A minibinder against a Sphingorhabdus MarR family regulator

The starting design was a 77-residue, three-helix minibinder modelled against a DNA-binding MarR family transcriptional regulator from Sphingorhabdus. All structures and binding effects described here were inferred by computation, and none was observed experimentally.

Target sequence: MGLNDDQTEESSRAFNEALKRIFEFQESSDVQIVRKEGELLFLIKQEPRQPVKYYMNKSGMSARWFNEILKQLIASDLVIQEQCSEDSRRRLLR

Starting design: MTKEEIREKYKKLAEEAKELFKELKKAMERALEAHEKNGKSIDPSTKELMEEFRKITPEDIEEKFEEKLEKALEENS

Here is the predicted structure of the unmutated complex.
């Protein structure tokens, strides 16, 4: 049967749910266990192709800290910065 | 809040965190297994996250909560 995609999709969803619970717990406990680089990477992968400012605001980090982490993720080829097709001055992350 | 209450609070939080990470690692291994069995690969960004999570031990989690506990106790001295 061609159910291979369903099994991988379900297991990926379960992993994403478990990780979201970790991030919610970190916020409520005010203890950082997963590094901000990991949180940001996850946020980008969950909601790809949003403006850079969207992720900065949602991350709750200072602009300096956010840009420092984002630079690291791009340099590591984990995040891609794209020009918005409708406005070449706007950058999107994926 | 007394010092004893603060210690108990962070002890409970550390145990909750360890349980959450145990569940995360189980879900991670199931996802890796499902992709392997079906001849699929997990994208590089997700693999990087998984490798970082694999490195986080219960001892690392305890250390994070001990640091927070120490700060909380100093603020209440």
């Amino acid at each position: 049967m061609g159910l291979n995609d369903d099994q991988t999709e379900e297991s990926s969803r379960a992993f994403n749910e478990a990780l979201k619970r970790i991030f919610e717990f970190q916020e409520s406990s005010d203890v950082q266990i997963v590094r901000k680089e990991g949180e940001l990477l996850f946020l980008i992968k969950q909601e790809p192709r949003q403006p850079v400012k969207y992720y900065m605001n949602k991350s709750g980090m200072s602009a300096r800290w956010f840009n420092e982490i984002l630079k690291q993720l791009i340099a590591s080829d984990l995040v891609i910065q794209e020009q918005c097709s409708e406005d070449s001055r706007r950058r999107l992350l994926r | 809040m007394t010092k004893e209450e603060i210690r108990e609070k962070y002890k409970k939080l550390a145990e909750e965190a360890k349980e959450l990470f145990k569940e995360l690692k189980k879900a991670m291994e199931r996802a890796l297994e499902a992709h392997e069995k079906n001849g699929k690969s997990i994208d590089p960004s997700t693999k990087e996250l998984m490798e970082e999570f694999r490195k986080i031990t219960p001892e690392d989690i305890e250390e994070k909560f001990e640091e927070k506990l120490e700060k909380a106790l100093e603020e209440n001295s």

The binder's first helix lay along the target from N4 to S29, meeting a hydrophobic stretch at F15, L19, I22 and F25. Its second helix reached target F15 and the region from V34 to K45, while its third covered target F25 and the loop at D30, V31 and I33. Each variant carried substitutions in the binder and was compared with the baseline, the best design up to that point.

Introduced into the starting design, H35Y produced no net change in predicted binding. Tyrosine kept the histidine's contact with target T8, near the end of the first helix, and added a hydrogen bond to target S12. An exposed hydrogen bond may gain little because water already satisfies both partners.

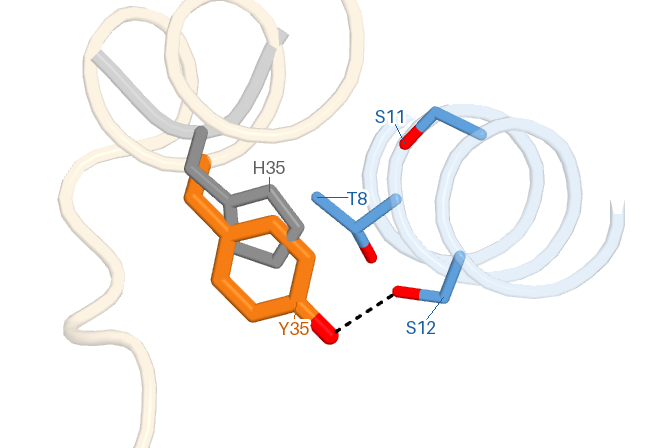
H35Y beside target T8, S11 and S12, with the old side chain in gray, the new one in orange and target residues in blue. Dashes in these pictures mark polar contacts in a single prediction; a bond that most other predictions lack is treated as absent in the text.

In terms of predicted binding, A17G/K40E was neither a gain nor a loss. Glycine gave up most of the first-helix alanine's contact with target F25. In the following loop, glutamate replaced a salt bridge to target D5 with a nearby like charge and lost contact with target T8. Both changes looked unfavorable, so these contacts probably contributed little.

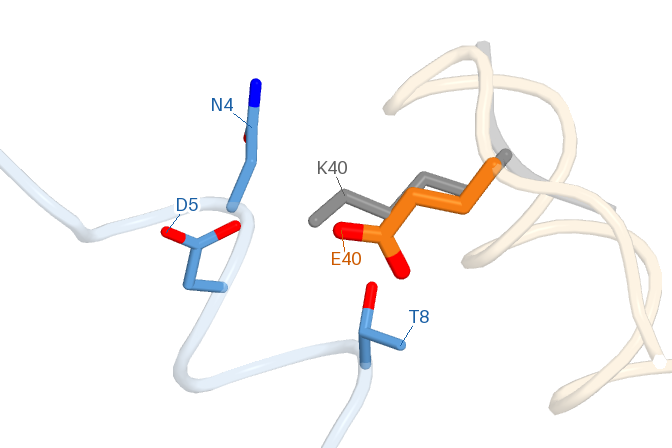
K40E with target N4, D5 and T8.

When introduced into this binder, F53I improved predicted binding. On the second helix, phenylalanine had touched target F15, L19 and V34, whereas isoleucine retained only F15. Nearby, binder L49 exchanged target F42 for L19, binder E48 reached target L41, and binder D43 formed a salt bridge with target K45. The smaller hydrophobic side chain may have let the helix settle more comfortably. F53I became the baseline.

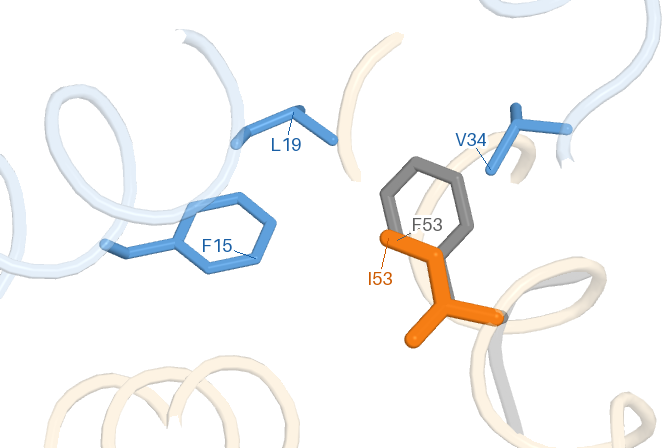
F53I with target F15, L19 and V34.

With H35Y/L49I, the binder was expected to bind about as tightly as the baseline. Y35 touched target T8 as histidine had. On the second helix, isoleucine traded the leucine's contacts with target L19 and G38 for L41 and F42, suggesting that this hydrophobic site could accept either shape at the same size.

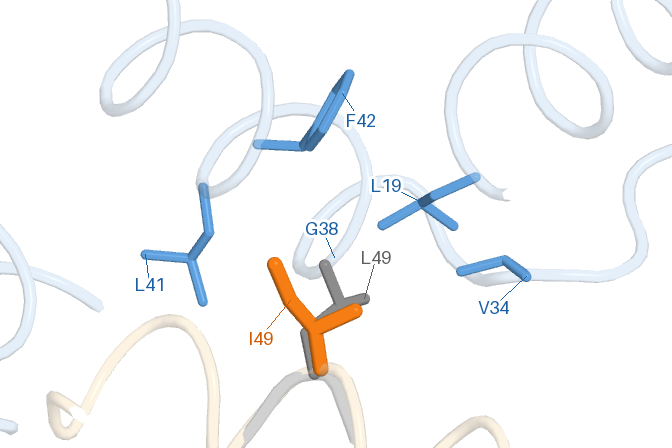
L49I with target L19, V34, G38, L41 and F42.

E16Y/E52D produced no net change in computed binding. Tyrosine rested against target F25, as the first-helix glutamate had. On the second helix, the shorter aspartate preserved the salt bridge to target R35 but lost the hydrogen bond to its backbone and the packing against target V34 and R35, at no apparent overall cost.

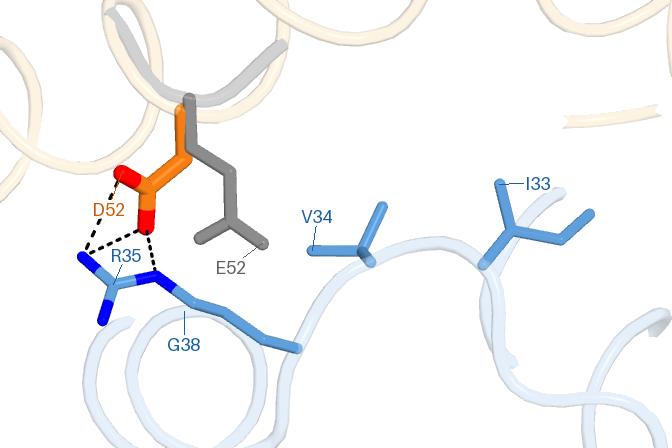
E52D with target I33, V34, R35 and G38.

For predicted binding, A34V was level with the baseline. Alanine, late in the first helix, had touched only target T8, and valine also reached Q7 and S11. This polar surface probably offered little reward for extra hydrophobic bulk.

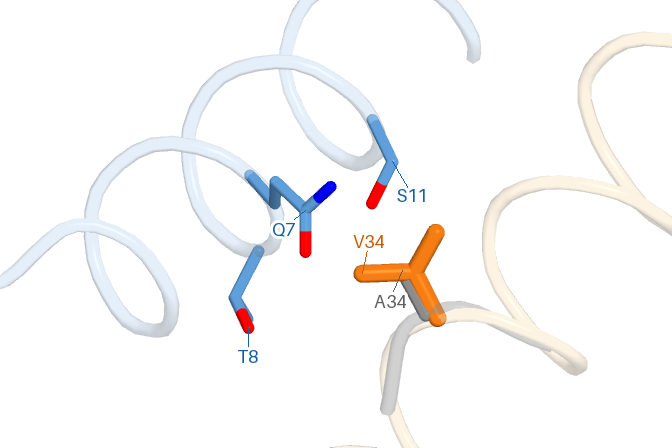
A34V with target Q7, T8 and S11.

Added on its own to the F53I baseline, H35Y had no appreciable effect on modelled binding. Tyrosine again kept the contact with target T8 and donated or accepted a hydrogen bond at target S12, much as it had in the starting design.

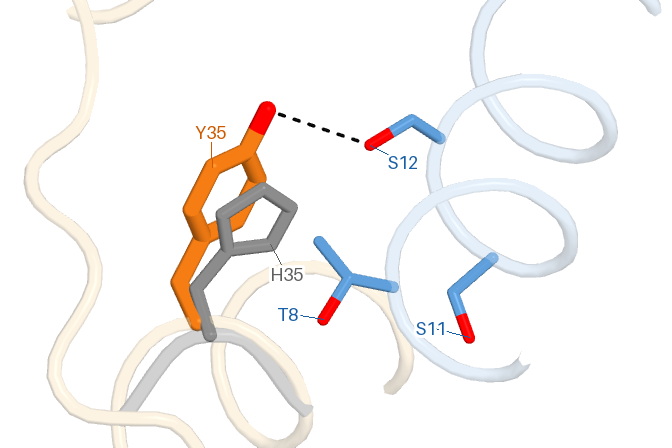
H35Y in the F53I background, with target T8, S11 and S12.

With H35Y/E52I, the binder was expected to bind more tightly. Y35 made its familiar contacts with target T8 and S12. Isoleucine gave up the glutamate's salt bridge and backbone hydrogen bond to target R35, along with its contact with V34, but still lay against the arginine. Binder E48 took over the salt bridge, and binder L49 regained target F42.

A nonpolar side chain may suit the arginine's aliphatic stem when a neighbor can pair with its charge. Since H35Y alone had been neutral, the comparison pointed to E52I, although it was never tested without the tyrosine. Both substitutions joined F53I in the baseline.

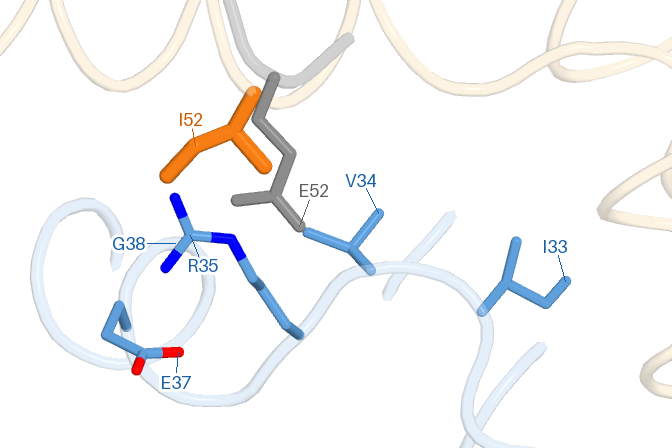
E52I with target I33, V34, R35, E37 and G38.

Introduced into this baseline, E16L/F21R produced a loss in predicted binding. Leucine maintained the contact with target F25. In the middle of the first helix, F21 had nestled among target I22, I33 and V34, while arginine only grazed I22. Binder F65 also lost target I33. Replacing an aromatic ring with a charge in a hydrophobic patch was the likelier cause, though the substitutions were not separated.

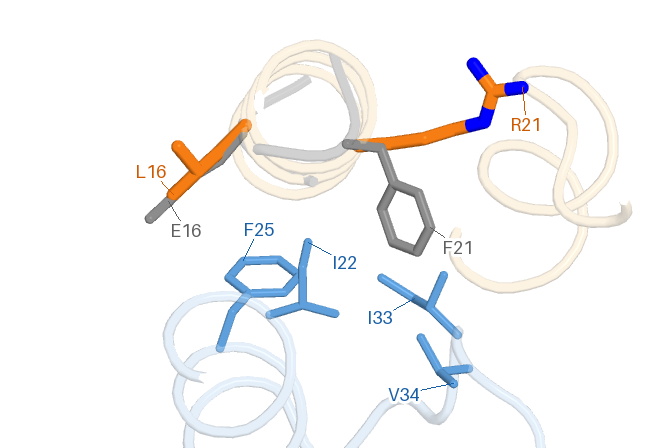
F21R and E16L with target I22, F25, I33 and V34.

In terms of computed binding, L13M/N38L was neither better nor worse than the baseline. Methionine covered target F25 and S29 as leucine had. At the far end of the same helix, L38 stayed against target N4 but could not make the asparagine's hydrogen bond to target T8, which appeared dispensable.

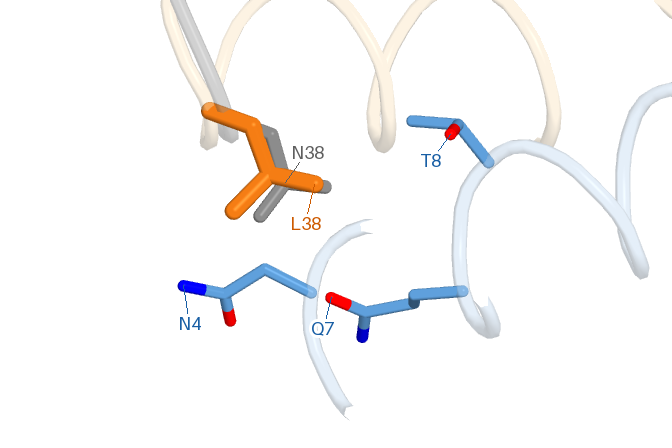
N38L with target N4, Q7 and T8.

L13F/I61V had no appreciable effect on predicted binding. Phenylalanine met the same target residues as leucine, F25 and S29, so position 13 seemed to accept varied hydrophobic shapes. On the third helix, both isoleucine and valine made only marginal contact with target I33.

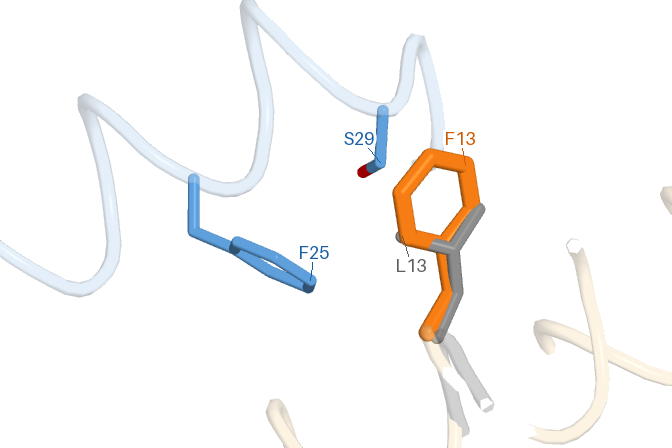
L13F with target F25 and S29.

With A17G alone, the binder was expected to bind about as tightly as before. Removing the methyl group again weakened the contact with target F25. Binder I61 moved against target I33 while binder F65 exchanged I33 for S29, a rearrangement that may have compensated.

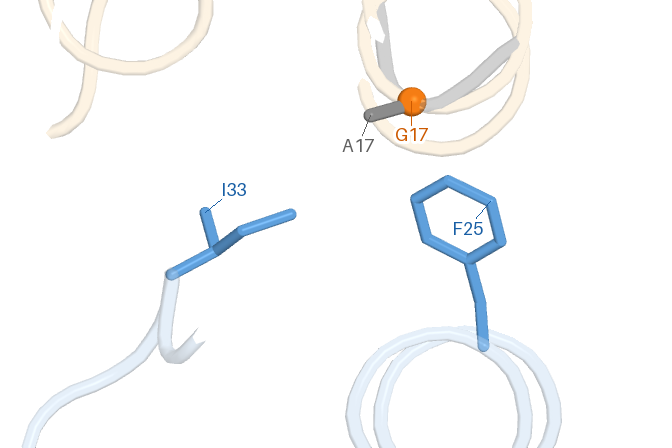
A17G with target F25 and I33.

Y35K/K40E produced no net change in modelled binding. Lysine lost the tyrosine's hydrogen bond to target S12 and scarcely reached T8, while E40 again put a negative charge near target D5 in place of a salt bridge. This polar end of the interface appeared tolerant even of both losses together.

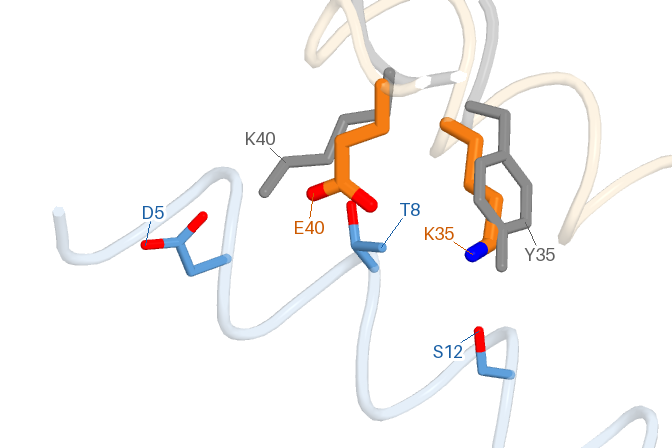
K40E and Y35K with target D5, T8 and S12.

In predicted binding, E16D/K68H was neither a step forward nor a step back. Aspartate still touched target F25. On the third helix, histidine kept the lysine's contact with target V31 but lost both its packing and its salt bridge with target D30, suggesting another charge pair of little net value.

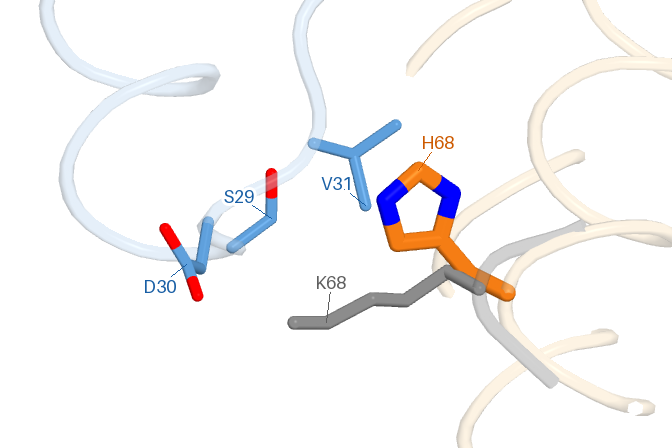
K68H with target S29, D30 and V31.

When introduced into the baseline, E16W/F65W impaired predicted binding. W16 remained against target F25. On the third helix, F65 had touched target F25, V31 and I33, whereas tryptophan lost I33 and reached S29, which binder L13 no longer contacted. The larger ring may have fitted poorly, or two tryptophans may have crowded target F25, but neither substitution was tested alone.

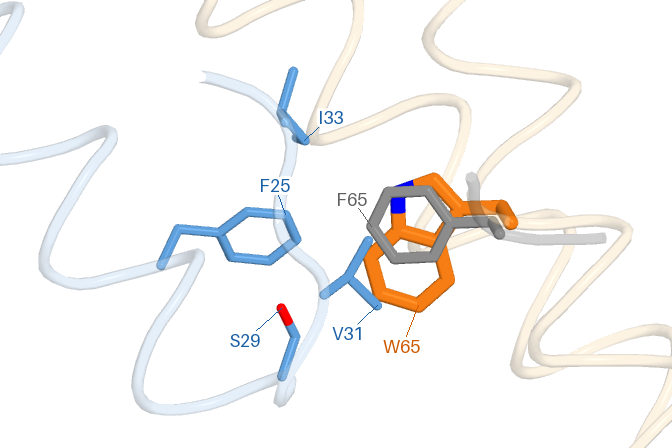
F65W with target F25, S29, V31 and I33.

With K40R/P44Q, binding was expected to stay about the same. Arginine preserved the salt bridge to target D5 and added contact with T8. At the start of the second helix, glutamine reached target L78, which proline had only brushed, and binder S45 and T46 formed hydrogen bonds to target K45. These additions may have been too exposed to matter.

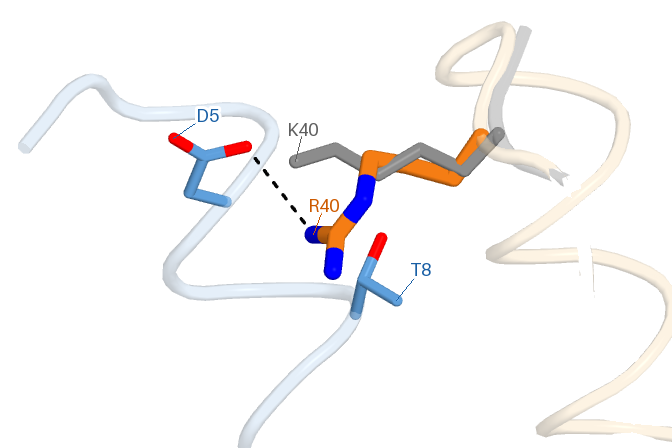
K40R with target D5 and T8.

Introduced into the baseline, L49Y produced a large loss in predicted binding. Leucine had fitted against target L19, G38 and F42. Tyrosine kept L19 and F42, lost G38 and extended to F15 and L41, while binder E48 and I52 lost their salt bridge and packing, respectively, with target R35. Given that isoleucine had been tolerated here, the bulky ring and its hydroxyl probably overfilled the site and disturbed the second helix, despite touching more of the target.

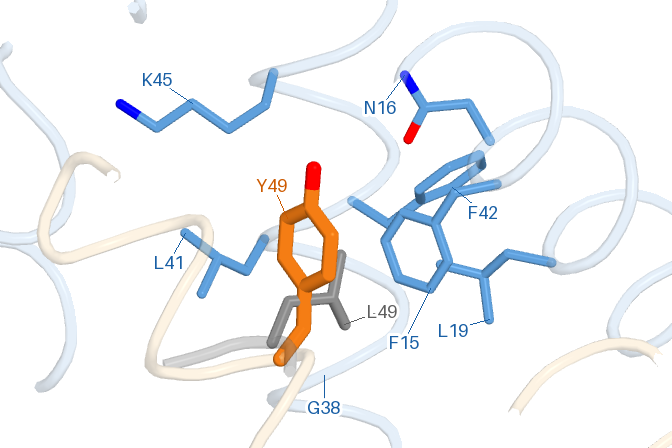
L49Y with target F15, N16, L19, G38, L41, F42 and K45.

In terms of computed binding, E48R was on a par with the baseline. Arginine retained this second-helix position's contacts with target L41 and L78 and switched its salt bridge from target R35 to E37. With both charges nearby on the target, either sign could apparently find a partner.

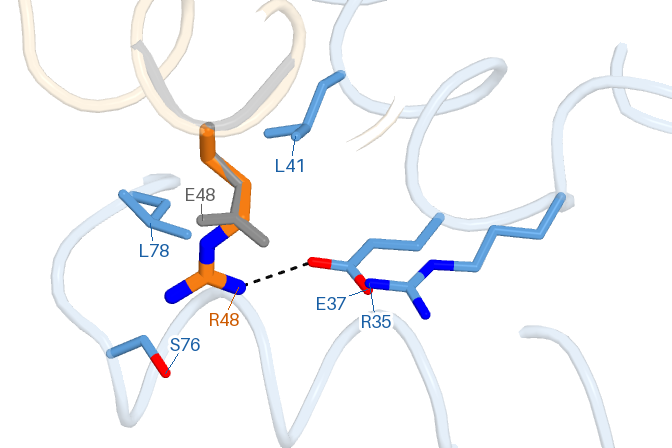
E48R with target R35, E37, L41, S76 and L78.

A31T/N38T had no appreciable effect on predicted binding. On the first helix, T31 kept the alanine's contact with target S11 and added a hydrogen bond to its backbone. T38 touched target N4 and T8 without the asparagine's hydrogen bond to T8. Binder K40 gained a hydrogen bond to that threonine while Y35 lost its bond to target S12, so the polar changes may simply have balanced.

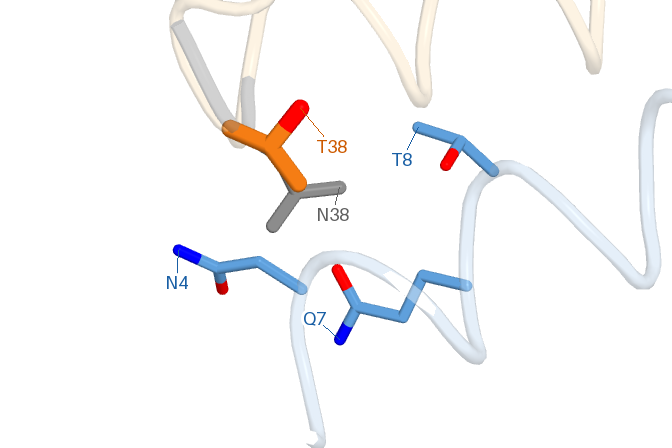
N38T with target N4, Q7 and T8.

The best design overall was H35Y/E52I/F53I. Its predicted binding was far better than that of the starting design, and its interface was modelled with confidence.

Final design: MTKEEIREKYKKLAEEAKELFKELKKAMERALEAYEKNGKSIDPSTKELMEIIRKITPEDIEEKFEEKLEKALEENS

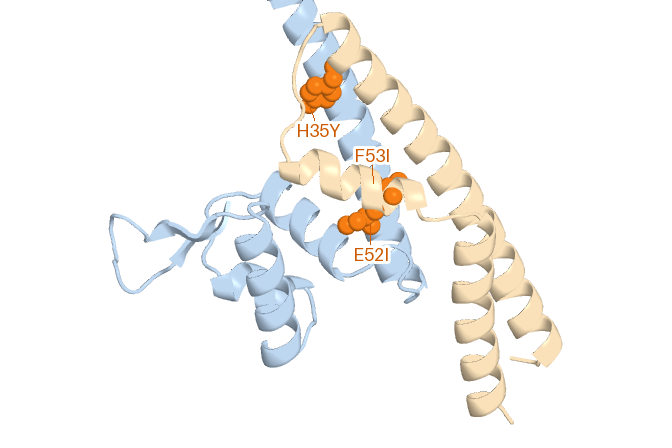
The final complex, with the target in pale blue, the binder in pale orange and side chains that differ from the start as orange spheres.

For this target, the predictions favored well-fitted hydrophobic side chains, especially on the binder's second helix: leucine or isoleucine at 49 near target L19 and F42, isoleucine at 53 against target F15 and L19, and isoleucine at 52 beside target R35. They also supported keeping binder F21 and F65 over the patch formed by target I22, F25, V31, I33 and V34, although that evidence came from paired substitutions. Binder L20, L24, M28 and M50 completed the modelled hydrophobic core but were never varied.

The polar edges at target D5, T8, S12 and D30 accepted varied side chains, and adding or removing hydrogen bonds and salt bridges there made little predicted difference. The predictions argued most strongly against tyrosine at binder position 49 and, less conclusively, against arginine at 21 or tryptophans at both 16 and 65.